The binder covered a mostly helical surface of a DUF721 domain-containing protein from Flavobacteriales, where prolines, valines, leucines and a phenylalanine lay among acidic residues and histidines. All structures and binding effects here are model predictions, and experiments might show something different.

Target sequence: MRSQEKSIGEILKLMTREYGMELKLLQAQAIDAWYSEVPPVFKEHISEVFMLERKLIVRLDDDVLRHELHYHRSTLVERINGHLDRPLVQEIILK

Starting binder: MLEEVKREALEKIEELMRDYGDKPDAIATLEEVRRKVRNNPEEASLMIIALGELARKYGEGFAELYSLILKFVRELRREAAQ

Computed backbone of the complex, before any changes:
């Protein structure tokens, strides 16, 4: 009796699913890294944080804080990616 | 409201200078924040990140000052827009 063999198509589908799960894990880690890098007092002004592909989207309800954080975006990208196994975040978008 | 927030911020700065007089990083930032609030109030917003980091390092007193400076800058900008 021969055992079932996986087709090339089935193997490719499994590899694609594993890649998609790895991306989701890195995206979650990037959000965690964001909260690790910003001072905790900023949290009360953050209404939403999520990843859209390689963009970290942060919604702030304070115009003064948003303006000041804008000038620190490049440094934050570098620090966030330093928490990850590979660089994921391409840019931070402040809304 | 602006003058009251300014007074509260300056009072908190003096309190923290007394409590953290042996911490050069805190004193340097507090002196700069005080100078900006007194002489260059539009520039006080430049201190927000540093105050946030001091709040992470030294705690609640600096979190309160952070909030006062944020409120001060918001009120200053609101009045300037009229």
């Amino acid at each position: 009796m021969r055992s079932q063999e996986k087709s090339i198509g089935e193997i490719l589908k499994l590899m694609t699913r594993e890649y998609g799960m790895e991306l989701k894990l890195l995206q979650a880690q990037a959000i965690d890294a964001w909260y690790s890098e910003v001072p905790p007092v900023f949290k009360e002004h953050i209404s939403e944080v999520f990843m859209l592909e390689r963009k970290l989207i942060v919604r702030l309800d304070d115009d003064v804080l948003r303006h000041e954080l804008h000038y620190h975006r490049s440094t934050l990208v570098e620090r966030i990616n330093g928490h990850l196994d590979r660089p994921l975040v391409q840019e931070i978008i402040l809304k | 409201m602006l003058e009251e927030v300014k007074r509260e911020a300056l009072e908190k700065i003096e309190e923290l200078m007394r409590d953290y007089g042996d911490k050069p990083d805190a004193i340097a930032t507090l002196e700069e924040v005080r100078r900006k609030v007194r002489n260059n109030p539009e520039e006080a917003s430049l201190m927000i990140i540093a105050l946030g980091e001091l709040a992470r390092k030294y705690g609640e007193g600096f979190a309160e000052l952070y909030s006062l400076i944020l409120k001060f800058v918001r009120e200053l900008r609101r009045e300037a827009a009229q």

From the binder's third helix, Ser45 hydrogen-bonded to target Glu68, Ile49 packed against Phe42 and Leu69, Glu53 rested on Pro39, and Arg56 reached the stretch from Ser36 to Pro40. From its fourth helix, Tyr66 met target Val41, Phe42 and His45, Leu70 and Val73 shared Val64, and Arg74 paired with Asp62. This design was the first template, meaning the best so far, on which each trial was built and against which it was judged.

## Trial 1: positions 52 and 73

Mutating glycine 52 to leucine and valine 73 to alanine was predicted to be strongly deleterious. Binder Gly52 had grazed target Pro39, Val41 and Phe42, while Val73 had packed on Val64. The variant could not be placed reliably. Leucine may have crowded a tight spot, or alanine left a gap; the two effects could not be separated.

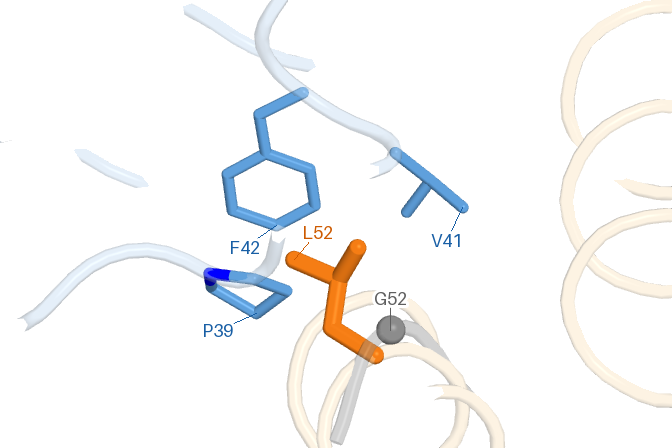
Glycine 52 to leucine, overlaid on the template's pose near Pro39, Val41 and Phe42, with the old side chain gray, the new one orange and target residues blue. In every panel, a dashed line is a polar contact in that particular model; the text follows the consensus of the predictions, so the two can differ.

## Trial 2: position 53

Glutamate 53 to arginine was predicted to diminish binding sharply. The glutamate had lain against target Pro39, and no dependable pose emerged with arginine. The charge reversal may have been responsible, but that contact alone did not explain the loss.

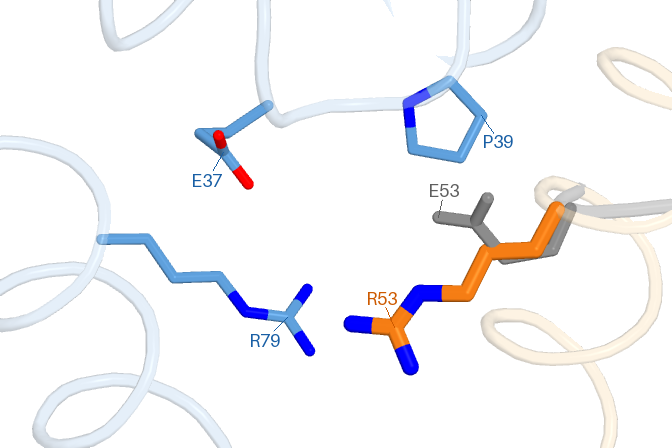
Glutamate 53 to arginine, with target Glu37, Pro39 and Arg79.

## Trial 3: position 46

Leucine 46 to lysine was predicted to be beneficial. Both side chains only brushed target Glu68, although binder Ile49 now packed against it. A positive charge near that glutamate plausibly helped, even without a salt bridge. Lys46 joined the template.

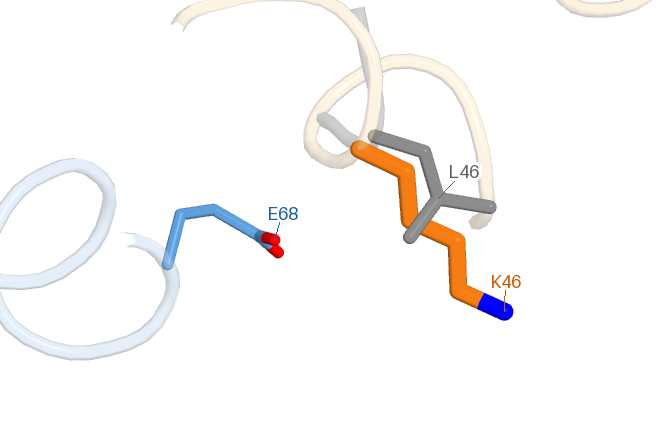
Leucine 46 to lysine, beside target Glu68.

## Trial 4: position 74

With arginine 74 to isoleucine, the design was predicted to bind much worse. Arginine had formed a salt bridge with target Asp62, which isoleucine cannot make, and the variant had no trustworthy pose. That charge pair probably helped anchor the fourth helix.

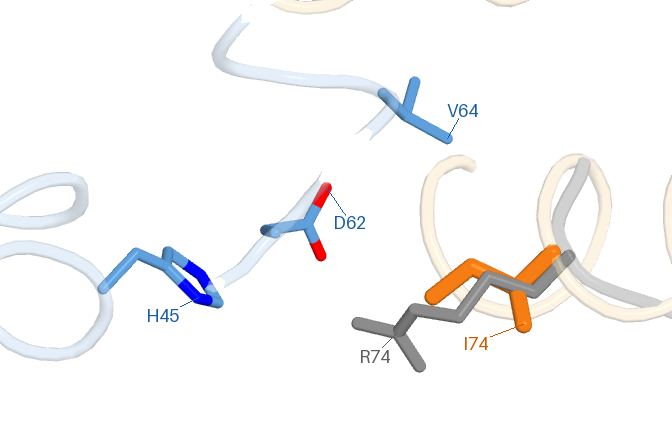
Arginine 74 to isoleucine, overlaid on the template's pose near target His45, Asp62 and Val64.

## Trial 5: positions 53 and 56

Glutamate 53 to lysine, together with arginine 56 to leucine, was predicted to be highly deleterious. Lys53 hardly reached target Pro39. Leu56 kept contact with Pro40 but lacked arginine's hydrogen bonds to the backbone of Ser36, Glu37 and Val38. Binder Ile48 gained packing on Phe42, but Ile49 lost Glu68 and Leu69, and Tyr66 lost its hydrogen bond to His45. Either mutation could have been responsible.

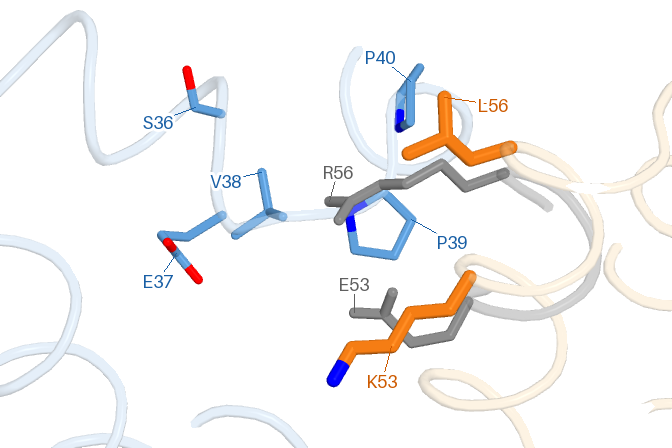
Arginine 56 to leucine and glutamate 53 to lysine, with target Ser36 through Pro40.

## Trial 6: positions 56 and 67

Arginine 56 to tryptophan plus serine 67 to tyrosine was predicted to boost binding. Trp56 traded the backbone hydrogen bonds for packing across target Glu37, Val38, Pro39 and Pro40, while binder Glu53 lost its packing on Pro39. Ser67 had made no lasting contact, whereas Tyr67 packed against target Glu44 and hydrogen-bonded to it. Broad rings suit proline surfaces and tyrosine has the reach serine lacks, so either or both may have helped. Both were carried forward.

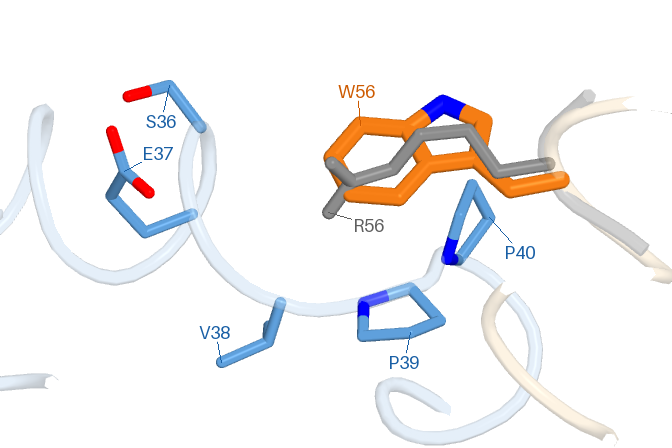
Arginine 56 to tryptophan, with target Ser36 through Pro40.

## Trial 7: position 63

The variant carrying alanine 63 to lysine was predicted to bind better. Alanine had scarcely reached target Val41; lysine packed against it and formed a salt bridge with Glu44. Binder Tyr66 also gained packing on His45, and Tyr67 on Val41 and His45. Lysine's greasy stem and charged tip appeared to suit a valine next to an acid, and it entered the template.

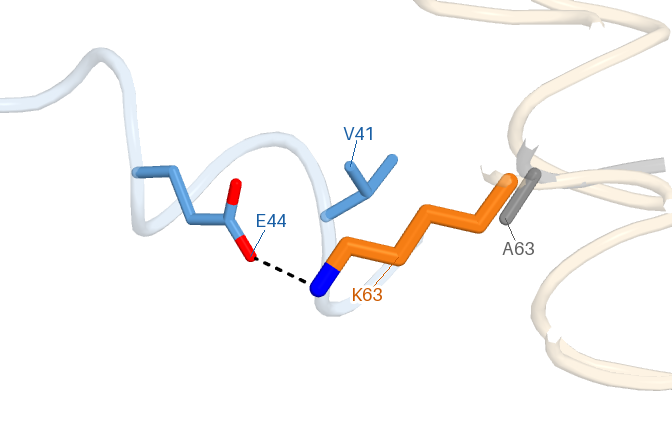
Alanine 63 to lysine, with target Val41 and Glu44.

## Trial 8: position 49

Isoleucine 49 to tyrosine was predicted to be neutral. Both residues packed on target Phe42, Leu69 and His72, and tyrosine exchanged Glu68 for Pro39, apparently an even trade. The template kept Ile49.

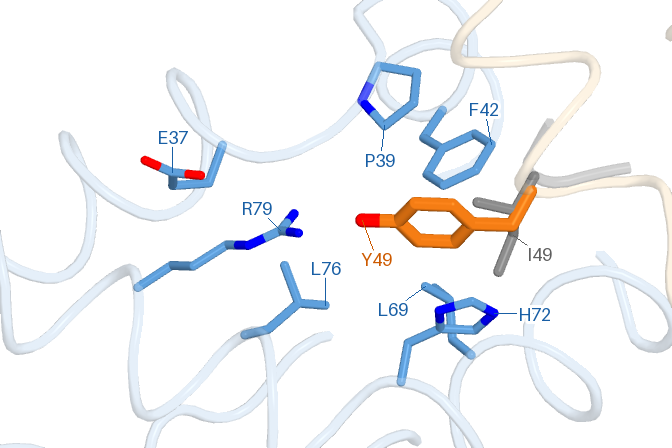
Isoleucine 49 to tyrosine, with target residues including Pro39, Phe42, Leu69 and His72.

## Trial 9: position 56

Predicted binding fell steeply with tryptophan 56 to lysine. Of the target stretch that tryptophan had covered, lysine held only Pro40. It supplied neither the ring's broad packing nor arginine's earlier backbone hydrogen bonds, which likely explained the drop.

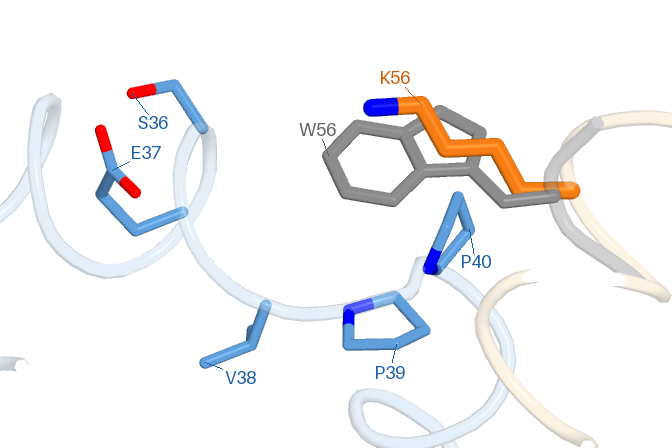
Tryptophan 56 to lysine, with target Ser36 through Pro40.

## Trial 10: position 29

Threonine 29 to valine was predicted to leave binding about the same. Neither residue, on the binder's second helix, made steady contact with the target, and the template stayed as it was.

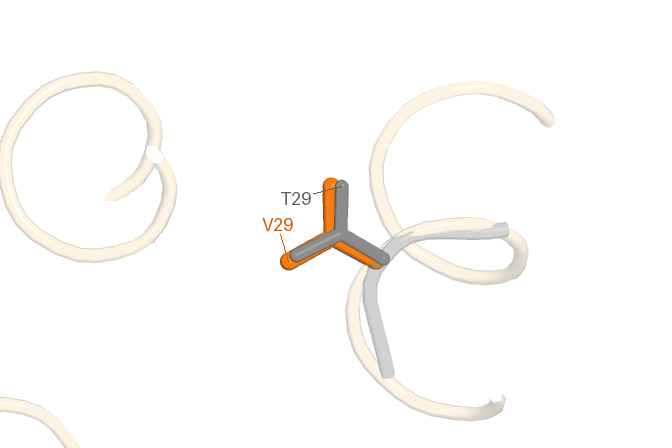
Threonine 29 to valine, with no target residue close enough to draw.

## Trial 11: positions 49 and 73

Combining isoleucine 49 to tyrosine with valine 73 to phenylalanine was predicted to be neutral. Tyr49 repeated its earlier contacts, and Phe73 packed on target Val64 just as valine had. Even a new salt bridge between binder Arg77 and target Asp63 brought no net gain, so neither mutation was kept.

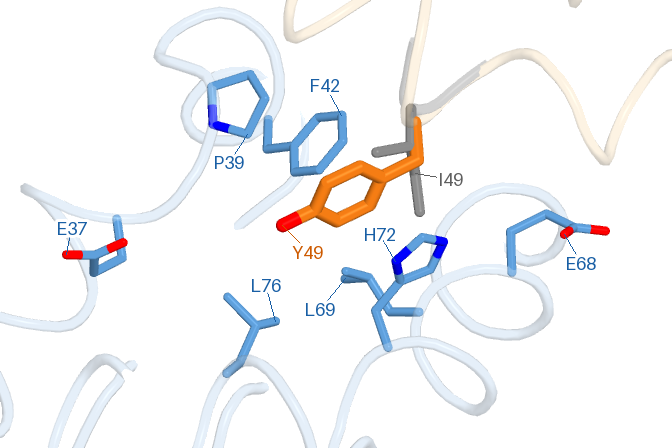
Isoleucine 49 to tyrosine, with target residues including Pro39, Phe42, Glu68, Leu69 and His72.

## Trial 12: position 48

For isoleucine 48 to valine, the prediction was essentially unchanged binding. Isoleucine had skimmed target Val64 and Leu65, while valine packed on Glu68. This position seemed peripheral, and Ile48 remained.

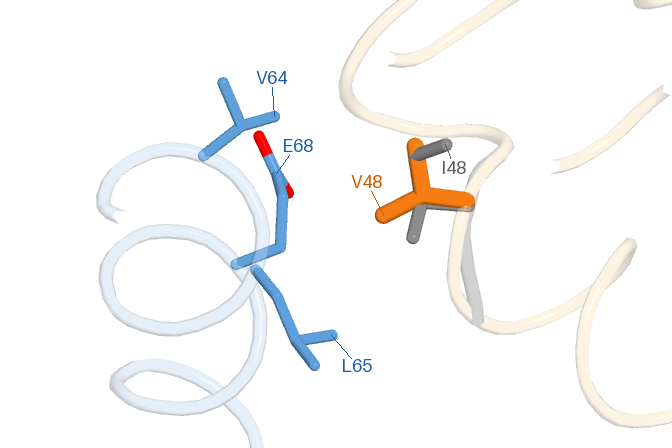
Isoleucine 48 to valine, with target Val64, Leu65 and Glu68.

## Trial 13: positions 33 and 48

Valine 33 to alanine alongside isoleucine 48 to valine was predicted to have little effect. Binder position 33, on the second helix, had no stable target contact either way, and Val48 again met target Glu68. Neither was adopted.

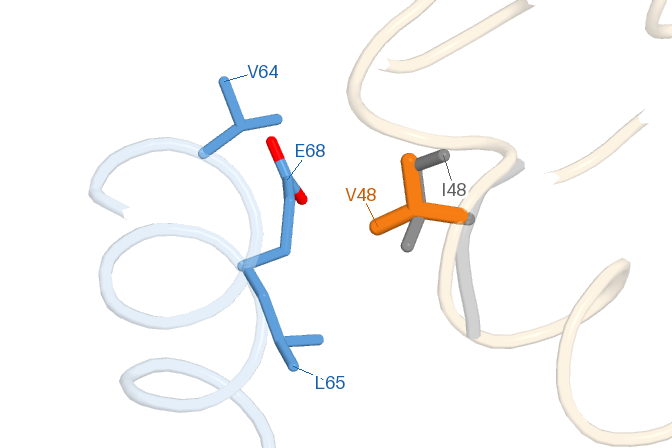
Isoleucine 48 to valine, near target Val64, Leu65 and Glu68.

## Trial 14: position 70

Leucine 70 to tyrosine was predicted to diminish binding. In the template, leucine packed only on target Val64. Tyrosine added packing on His45 and Asp62, plus hydrogen bonds to Asp62 and the Leu65 backbone. However, binder Lys63 lost its salt bridge to Glu44, and Tyr66 lost both its packing and its hydrogen bond with His45. The larger ring seemingly made its contacts at its neighbors' expense.

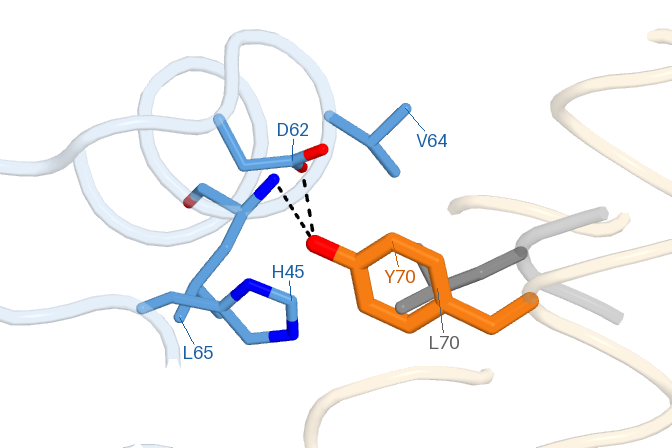
Leucine 70 to tyrosine, with target His45, Asp62, Val64 and Leu65.

## Trial 15: position 20

Tyrosine 20 to phenylalanine was predicted to be neutral. The mutation removed a hydroxyl on the binder's first helix, where neither ring consistently touched the target, and it was not retained.

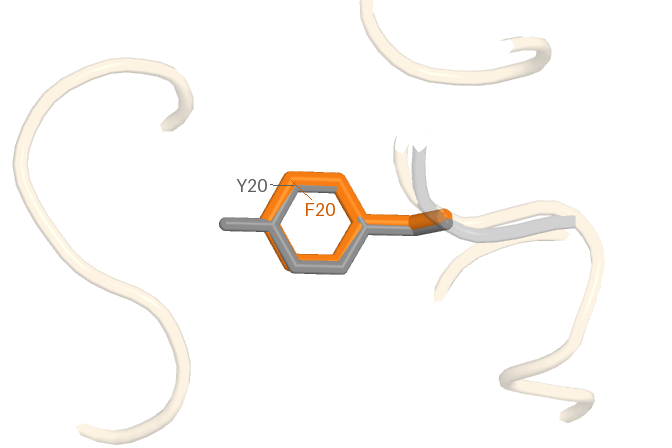
Tyrosine 20 to phenylalanine, with no target residue near enough to show.

## Trial 16: positions 48 and 49

With isoleucine 48 to valine and isoleucine 49 to tyrosine, the design was predicted to bind about as well as the template. Val48 only grazed target Phe42, Val64 and Leu65, and Tyr49 again swapped Glu68 for Pro39. Two individually neutral mutations stayed neutral together, and both isoleucines remained.

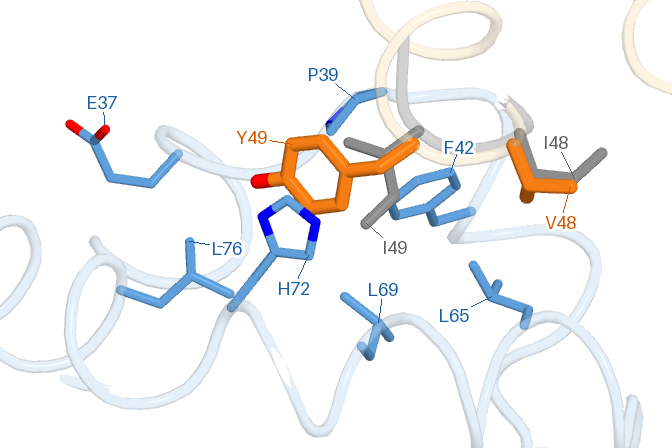
Isoleucine 49 to tyrosine and isoleucine 48 to valine, with target residues including Pro39, Phe42, Leu65, Leu69 and His72.

## Trial 17: position 56

Tryptophan 56 to tyrosine was predicted to be deleterious. The smaller ring kept target Pro40 but gave up Glu37, Val38 and Pro39. Binder Ser45 also lost packing on Glu68, and Ile49 on Glu68 and Leu69. Being aromatic was apparently not enough without tryptophan's breadth.

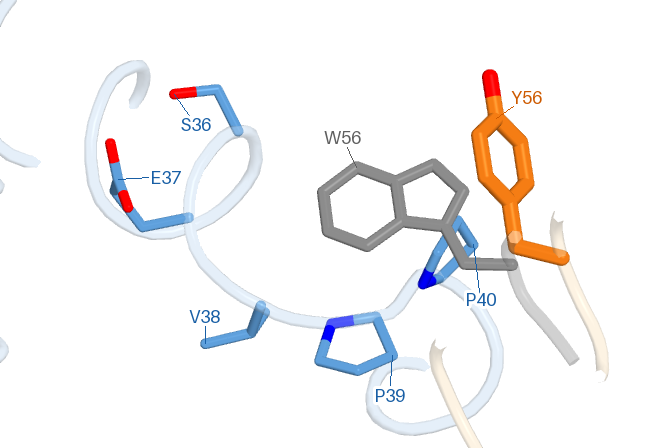
Tryptophan 56 to tyrosine, with target Ser36 through Pro40.

## The resulting design

The best design was the one from trial 7, carrying Lys46, Trp56, Lys63 and Tyr67. It had a confidently modeled interface and was predicted to bind far better than the starting design.

Final binder: MLEEVKREALEKIEELMRDYGDKPDAIATLEEVRRKVRNNPEEASKMIIALGELAWKYGEGFKELYYLILKFVRELRREAAQ

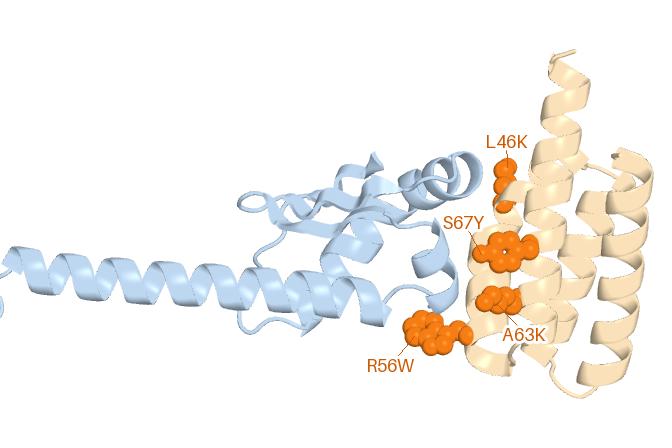
The whole final complex, with the target pale blue, the binder pale orange and side chains that differ from the start as orange spheres.

The predictions favored a third helix with tryptophan at 56 spanning target Glu37 to Pro40, isoleucine or tyrosine at 49 against Phe42, Leu69 and His72, and lysine at 46 near Glu68, Ser45's hydrogen-bonding partner. On the fourth helix, they favored positive charges facing target acids: Lys63 for Glu44 and Arg74 for Asp62. Binder Tyr66 and Tyr67 covered target Val41 and His45, though neither was tested alone, while Leu70 and valine or phenylalanine at 73 supplied hydrophobic packing on Val64.

The predictions argued against arginine at binder position 53, isoleucine at 74, tyrosine at 70, and side chains at 56 that reached only target Pro40. Leu52 with Ala73, and Lys53 with Leu56, were disfavored as pairs. Extra contacts offered no predicted advantage when they disrupted the binder's network around target Glu44 and His45.